# Nanobody variants against a Sphingobacterium murein L,D-transpeptidase catalytic domain family protein

Target sequence: MALNTALSSQEELKTTDQQTTSTHRINVERQHTEVDSLYDEMNLGKVLKYEAFRQAMEGRKELPIHNKDIMTVIDFSLASTEKRLVVLDLAHKKVLFNTLVAHGKNSGENYAVNFSNQRESLKSSLGFFTTENTYNGENGYSLVLNGLEEGINDNAKARYVVMHGADYCSTGTIASLGRLGKSYGCPAVPREFAGPIINTIKDGTLLFIYADNSEYLAKTRLIHQPNILMAQFQKRQSAFDHEG

Starting nanobody, numbered sequentially along its chain: EVQLVESGGGVVQPGGSLRLSCAASGFTVSIALMYWYRQAAGIERELIASIFPWGVTRYVDSVKGRFTISRDNSENTMYLQMNSLRAEDTGLYYCAKARVPDGPDDFDAPDFAYWGQGTLVTVSS

Modelled complex:
């Protein structure tokens, strides 16, 4: 990509709604953000959906995270067979890890499609978490997660939702079942990556669990839909002036 | 096989104390997430206390300061010390141990936890 960056036919210059030869004016209406620049510079299009990144960065901005340089994003809009966990070093603009991650048993089979903050649901939760301490338990070396969004994921620690390694999160399991195994809500990673990932992201870094989920978007206070915000803004202007 | 056996329930006057025990076999208490739940008649079970593998304990507000969860690793047993008991503490008390998936997919596990049979606590004048 050349770019093309940009993504949705929007590219050029450039780009216009309809790939017209229209000038710069159409491109000007969509502001190129610092998030857009970082996504392009880090070449993230190969490993991470733009919208997942955008949402992660938006929450990062608002949250009091101890270490904002390291950011983990899990994209549950992807099948369990895909490398849907990415760990980013935003200070050095590097992808540190990109691997598999399992979801909760009652969230779905190959795709996680149902989510919950409820104790005993056996479902994954969405949204923003901070990492905390590590420990060794029945799942081996594990990382405590703290959900940051009241009513959405803030029961995670009490529910024992932690990151750990698991043998059922492997290419061997995919070959056998056509999908990963499932946890009881924990984000489980391949056992060979658990140590390195946990040691990198522990002690106060951001973790974001993304899905294409309208219920989450309606509840969260950390993410604003660009189109919705623009429309609301335009609507207010219209009402005022008498006029995205 | 995971087994949990509660004991120590009984009849006690308001303001009294009881100590419940949960004898465990088939796993190591010191590295497991374990719970105490209670169930009053006609109500769903409620979580009242947890002890995490890293030693942190948590309590629901209604028992905080009155109940203490602990464990004895040499006896592989968890306890609930209940002080300043009130009539609303009456119910069937369960210990529970969090399940962990241990295979490629634990599809048929019916529940998030293993449960004991319960021990009855009655607080009455």
């Amino acid at each position: 990509m050349a770019l093309n960056t940009a993504l949705s036919s929007q590219e050029e210059l450039k780009t216009t709604d309809q790939q017209t030869t229209s000038t710069h004016r159409i491109n000007v209406e969509r502001q190129h953000t610092e998030v857009d620049s970082l996504y392009d510079e880090m070449n993230l299009g190969k490993v991470l959906k733009y919208e997942a990144f955008r949402q992660a960065m938006e929450g990062r901005k608002e949250l009091p995270i101890h270490n904002k340089d390291i950011m983990t994003v899990i994209d549950f809009s992807l099948a369990s067979t895909e490398k849907r966990l990415v760990v980013l070093d935003l200070a050095h603009k590097k992808v540190l890890f990109n691997t598999l991650v399992a979801h909760g048993k009652n969230s779905g089979e190959n795709y996680a499609v149902n989510f919950s903050n409820q104790r005993e649901s056996l479902k994954s939760s969405l949204g923003f978490f901070t990492t905390e301490n590590t420990y060794n338990g029945e799942n081996g070396y594990s990382l405590v997660l703290n959900g940051l969004e009241e009513g959405i994921n803030d029961n995670a620690k009490a529910r024992y939702v932690v990151m750990h390694g698991a043998d059922y999160c492997s290419t061997g399991t995919i070959a056998s079942l056509g999908r990963l195994g499932k946890s009881y809500g924990c984000p489980a990673v391949p056992r060979e990556f658990a140590g390195p990932i946990i040691n990198t992201i522990k002690d106060g870094t951001l973790l974001f669990i993304y899905a294409d989920n309208s219920e989450y978007l309606a509840k969260t206070r950390l993410i604003h839909q660009p189109n919705i915000l623009m429309a609301q803004f335009q609507k207010r202007q219209s009402a005022f002036d008498h006029e995205g | 096989e995971v087994q949990l056996v509660e004991s120590g329930g009984g009849v006690v006057q308001p303001g009294g104390s009881l100590r419940l025990s949960c004898a465990a076999s088939g796993f190591t208490v010191s590295i497991a997430l374990m719970y105490w739940y209670r169930q009053a008649a006609g109500i769903e079970r409620e979580l009242i206390a947890s002890i995490f593998p890293w030693g942190v304990t948590r309590y629901v507000d209604s028992v905080k300061g009155r109940f203490t969860i602990s464990r004895d690793n040499s006896e592989n047993t968890m306890y609930l010390q209940m002080n300043s008991l009130r009539a609303e503490d009456t119910g069937l008390y369960y210990c529970a141990k969090a399940r962990v998936p241990d295979g490629p997919d634990d599809f048929d596990a019916p529940d998030f936890a293993y449960w004991g049979q319960g021990t009855l606590v009655t607080v009455s004048s």

The structures and the effect of each mutation were inferred from computational predictions, not measured.

## CDR2 and the end of CDR3

Against the starting design, which served as the first reference, valine in place of Phe52 was predicted to leave the nanobody a poorer binder. This CDR2 phenylalanine had rested on target Ala158. The variant could not be placed reliably on the target, so a need for the larger ring could only be inferred.

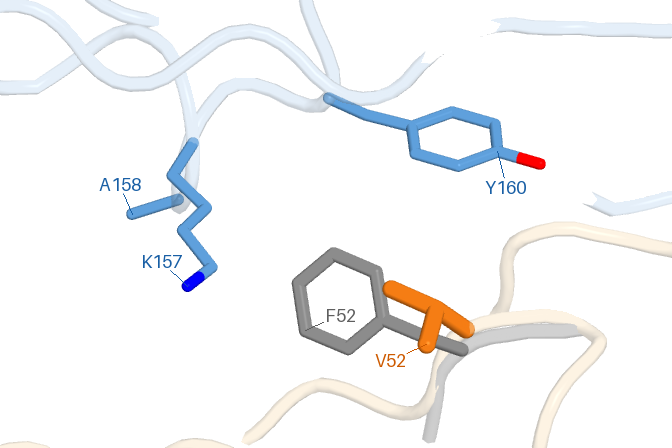
Valine (orange) in place of binder Phe52 (gray), with target Lys157, Ala158 and Tyr160 (blue). Each close-up shows one of several predicted models, with close polar atoms joined by dashes; the text counts only contacts that most of the models share.

When tyrosine was introduced in place of Phe112 in CDR3, predicted binding was essentially unchanged. Tyrosine kept the contact with target Glu120 and also reached Leu122, but this brought no evident benefit, and the reference stood.

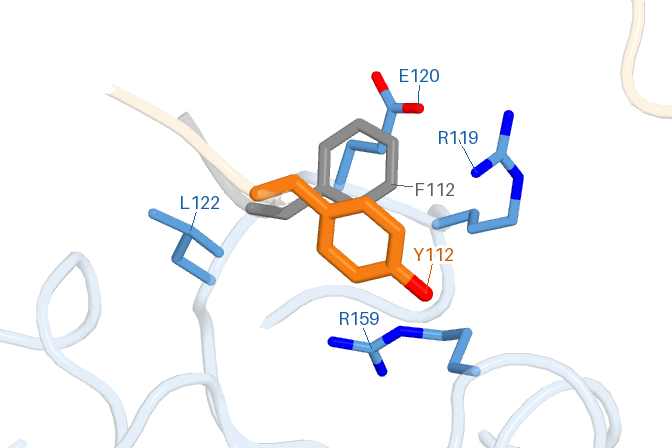
Tyrosine in place of Phe112, with target Arg119, Glu120, Leu122 and Arg159.

## Around the target's Gly137–Asn139 loop

Modelled binding improved with arginine in place of Ile31, and this CDR1 variant became the reference. Isoleucine had lain against target Gly137 and Glu138, whereas arginine stayed against Gly137 and hydrogen-bonded to its backbone. A positively charged donor plausibly suited this acidic loop better than a hydrocarbon.

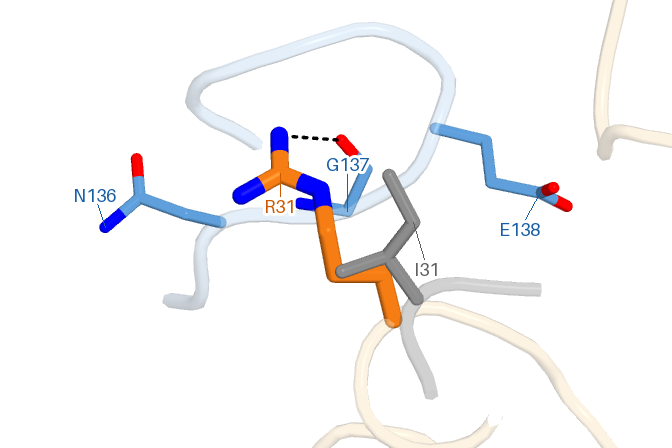
Arginine in place of Ile31, with target Asn136, Gly137 and Glu138.

The variant with tyrosine in place of Asp102 was predicted to bind more weakly than the reference and was set aside. The CDR3 aspartate had hydrogen-bonded to target His164, Tyr168 and the backbone of Tyr184, while its own backbone bonded to Asn139. Tyrosine only grazed Tyr168, suggesting that a bulky ring could not fit this polar network.

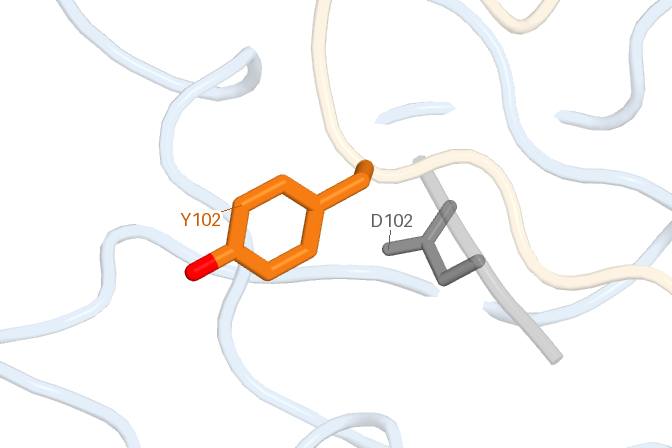
Tyrosine in place of Asp102, with the old binder laid onto the new pose and no target residue near enough to draw.

In CDR1, tyrosine in place of Ala32 looked like a large setback in the predictions. Alanine had lightly touched target Glu138 and Tyr160, and the mutant had no dependable binding arrangement. There was probably too little room here for an aromatic ring.

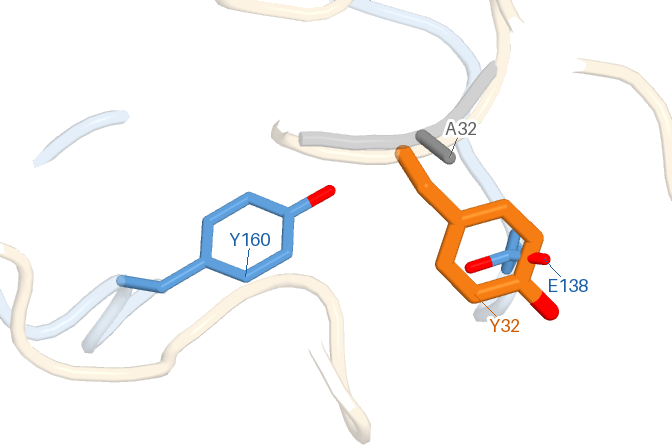
Tyrosine in place of Ala32, laid onto the earlier design's pose, with target Glu138 and Tyr160.

## CDR2 and the middle of CDR3

Against the reference, isoleucine in place of Trp54 was predicted to give a far poorer binder. The CDR2 tryptophan had spanned target Tyr135 and Val144, both in strands, and Tyr160 in a loop. The variant's position was uncertain, but the result suggested that hydrophobicity could not replace a broad, flat ring system.

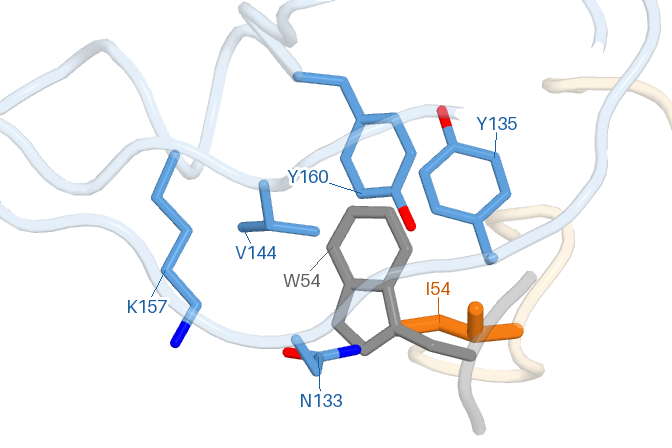
Isoleucine in place of Trp54, with target Asn133, Tyr135, Val144, Lys157 and Tyr160.

When phenylalanine was introduced in place of Pro104 in CDR3, computed binding improved, and the mutation was carried forward. Proline had only skimmed target Tyr168 and Tyr184. Phenylalanine settled against Tyr168 and the helical residues Thr173 and Leu177, probably burying more nonpolar surface. Binder Asp102 lost its contacts with target Asn139 and His164, apparently a tolerable cost.

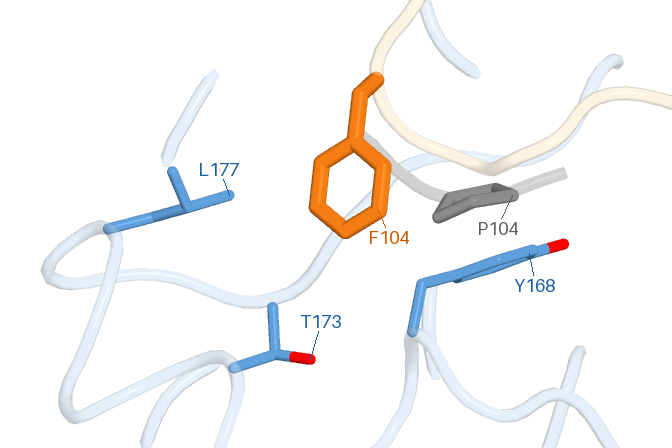
Phenylalanine in place of Pro104, with the old binder laid onto the new pose beside target Tyr168, Thr173 and Leu177.

At the next step, predicted binding worsened with serine in place of Asp106. The CDR3 aspartate had formed a salt bridge with target Lys182, while the uncharged serine merely brushed Glu120. The nanobody shifted and lost framework contacts with target Arg119 and Glu120, so the charge may have helped to orient it.

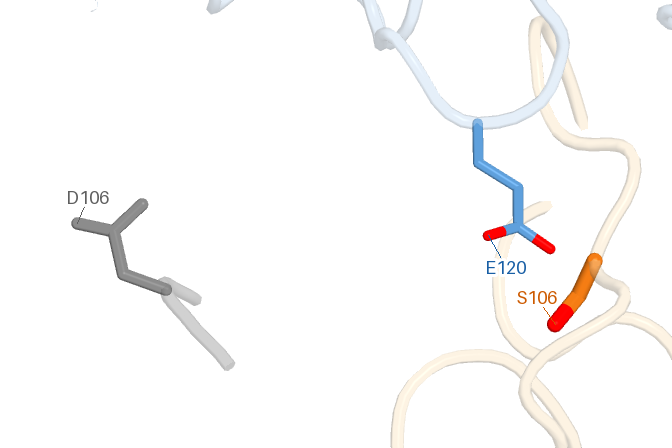
Serine in place of Asp106, with the old binder laid onto the new pose beside target Glu120.

## The surface around target Tyr160

The variant with tyrosine in place of Phe52 was predicted to bind more strongly than the reference and replaced it. Both rings lay against target Ala158 and Tyr160, but tyrosine added a hydrogen bond to the Ala158 backbone. Together with the valine result, this suggested that the ring supplied the fit and the hydroxyl a polar anchor.

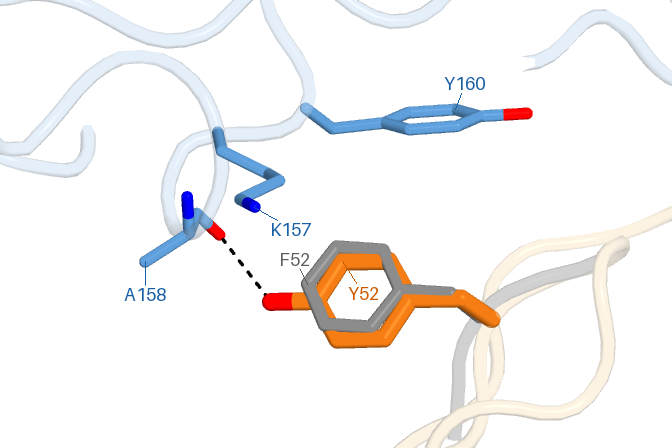
Tyrosine in place of Phe52, with target Lys157, Ala158 and Tyr160.

As modelled, histidine in place of Leu33 looked much worse than the reference. It kept the CDR1 leucine's contact with target Tyr160 and even hydrogen-bonded to it. However, the nanobody moved, parting binder Tyr52 from target Ala158 and binder Trp54 from Tyr160. The polar ring seemed to gain its bond at the expense of the surrounding packing.

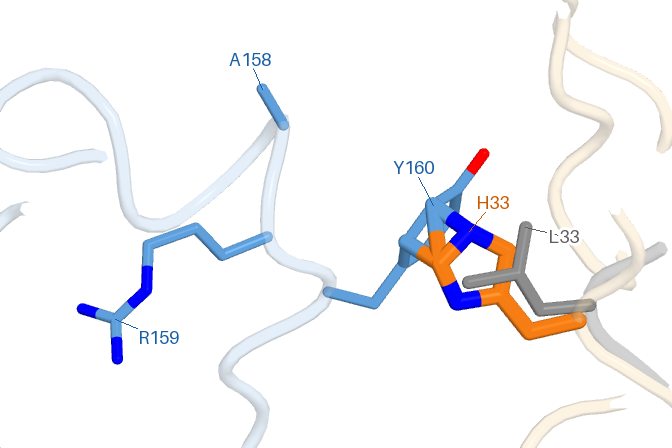
Histidine in place of Leu33, with target Ala158, Arg159 and Tyr160.

Against the reference, histidine in place of Trp54 was predicted to leave a far poorer binder. Tryptophan had by now covered target Tyr135, Val144, Tyr160 and Val162, of which histidine retained only Tyr135. A smaller, more polar aromatic ring apparently could not span this hydrophobic patch.

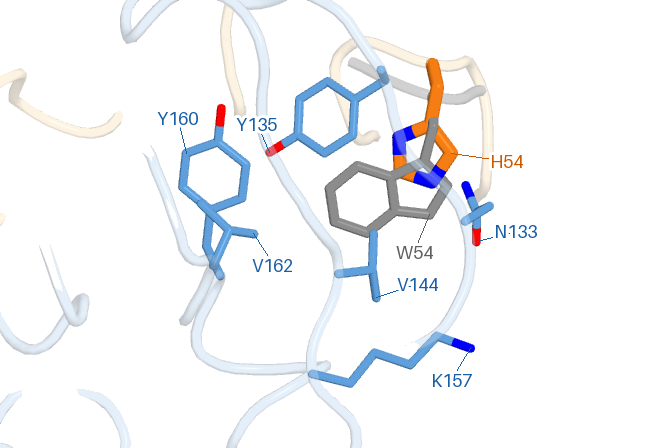
Histidine in place of Trp54, with target residues including Tyr135, Val144, Tyr160 and Val162.

## The target's Glu120 loop and Tyr135 strand

When asparagine was introduced in place of Ala109 in CDR3, predicted binding was greatly weakened. Alanine had made glancing contact with target Glu120 and Leu122, while asparagine found no consistent partner. Framework residues Tyr37 and Leu47 also lost their respective contacts with target Glu120 and Arg119. These changes did not readily explain so large a decline.

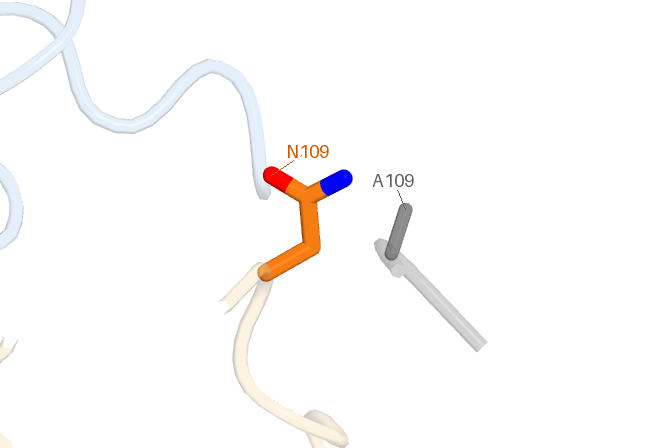
Asparagine in place of Ala109, with the old binder laid onto the new pose and no target residue near enough to draw.

Computed binding worsened sharply with valine in place of Trp54. With the indole that covered target Tyr135, Val144, Tyr160 and Val162 removed, no trustworthy complex emerged. Like isoleucine and histidine, valine was probably too small for this surface.

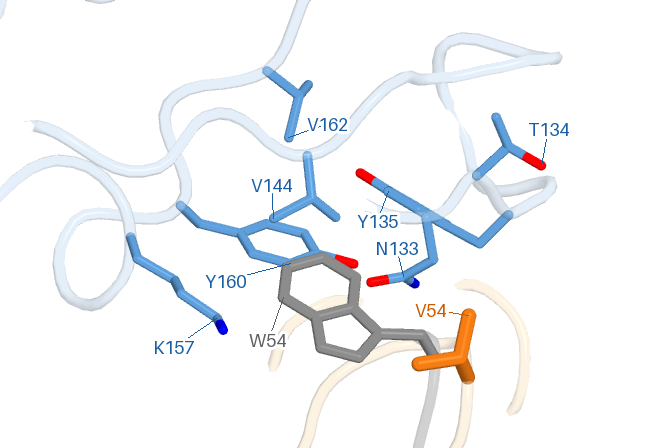
Valine in place of Trp54, with target residues including Tyr135, Val144, Tyr160 and Val162.

The variant with leucine in place of Phe112 was a stronger predicted binder and became the reference. Phenylalanine had contacted target Glu120, whereas leucine also met Leu122 and Tyr184. Binder Asp105 came against Tyr184 too, although the backbone of binder Phe107 lost its bond to target Lys105. Since tyrosine had reached Leu122 without benefit in an earlier background, the fit against Tyr184 was the likelier explanation.

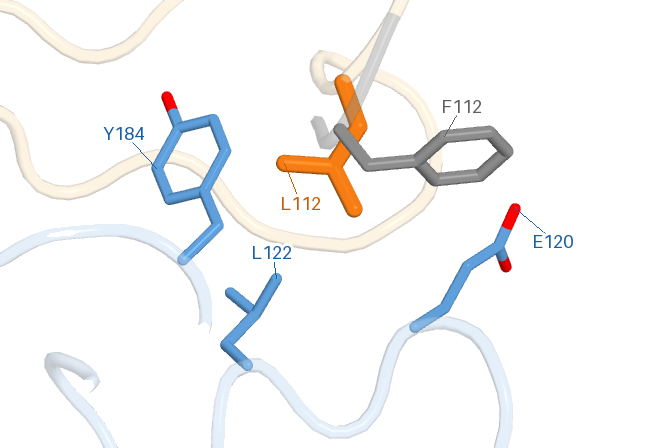
Leucine in place of Phe112, with target Glu120, Leu122 and Tyr184.

## The first half of CDR3

Histidine in place of Val100 looked like a large loss in predicted binding. Both side chains lay against target Glu138, but in the mutant, binder Ala32, Tyr52 and Arg58 lost their respective contacts with target Glu138, Tyr160 and Ala158. The larger ring may have disturbed CDR1 and CDR2, outweighing the hydrogen bonds that binder Asp102 regained.

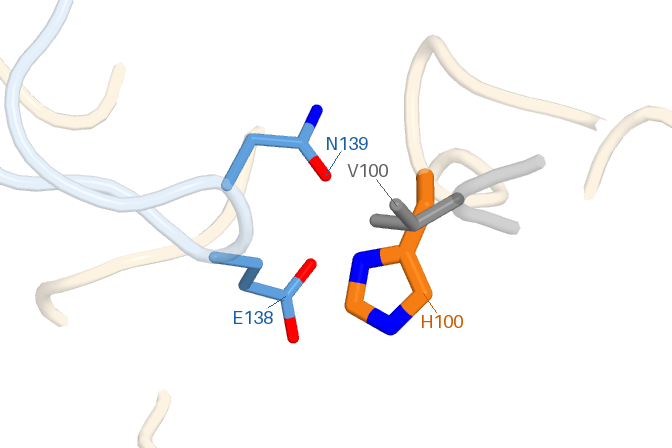
Histidine in place of Val100, with target Glu138 and Asn139.

Against the reference, glutamate in place of Gly103 was predicted to give a poorer binder. Glycine had shared a main-chain hydrogen bond with target Lys182. Glutamate bonded to target Thr173 instead but brought its negative charge close to Asp167, and binder Phe104 lost contact with target Tyr168, Thr173 and Leu177. Both repulsion and the lost packing probably contributed.

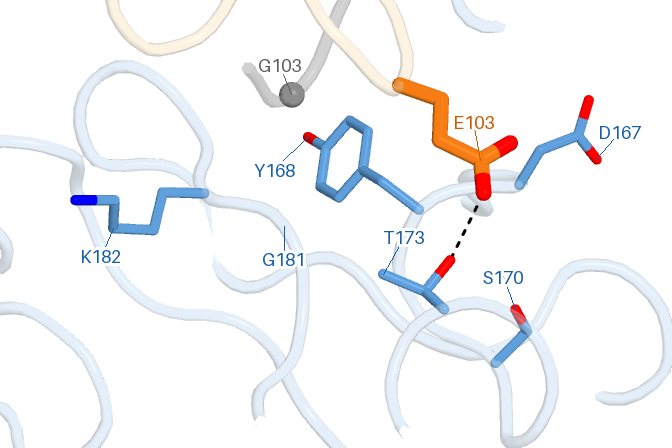
Glutamate in place of Gly103, with target residues including Asp167, Tyr168, Thr173 and Lys182.

When serine was introduced in place of Arg99, modelled binding was much weaker. Arginine had only just reached target Tyr184, and serine made no lasting contact. The nanobody shifted, separating binder Val100 from target Glu138 and bringing binder Asp106 near the like-charged target Glu120. Arginine may therefore have supported the shape of CDR3, as its direct contact explained little.

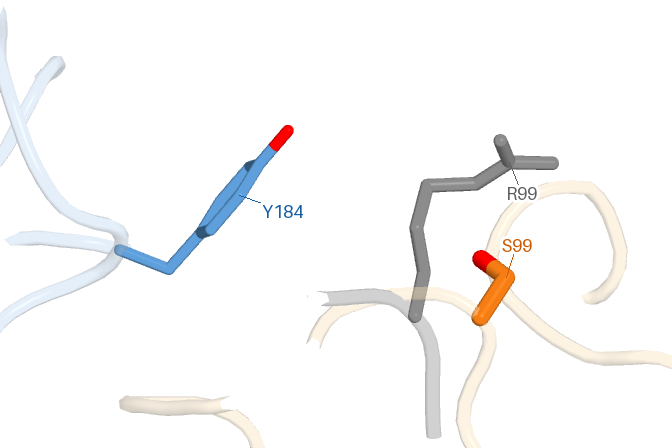
Serine in place of Arg99, with target Tyr184.

## The interface as a whole

The best design combined arginine in place of Ile31, tyrosine in place of Phe52, phenylalanine in place of Pro104 and leucine in place of Phe112. It was predicted to bind far better than the start, and its interface was modelled with confidence.

Final sequence: EVQLVESGGGVVQPGGSLRLSCAASGFTVSRALMYWYRQAAGIERELIASIYPWGVTRYVDSVKGRFTISRDNSENTMYLQMNSLRAEDTGLYYCAKARVPDGFDDFDAPDLAYWGQGTLVTVSS

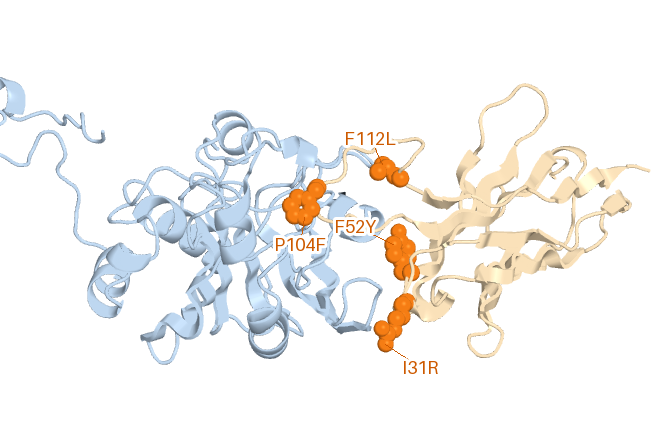
The final complex, with the target pale blue, the binder pale orange and the side chains that differ from the start as orange spheres.

The predictions favored a binder that covered the hydrophobic surface around target Tyr135 and Tyr160 with tryptophan at position 54, supported by nonpolar Leu33 and Pro53. They also favored hydrogen-bond donors at binder positions 31 and 52, namely arginine and tyrosine. In CDR3, they preferred an aromatic ring at 104 against target Tyr168, Thr173 and Leu177, leucine at 112 reaching target Tyr184, and aspartates at 102 and 106. Binder Lys97 paired with target Glu138, although it was never varied.

The changes to avoid, on these predictions, were smaller side chains at binder positions 52 and 54, histidine at 33 or 100, and serine in place of Arg99 or Asp106. Added bulk was disfavored at Ala32, Asp102 and Ala109, as was a negative charge at Gly103, beside target Asp167.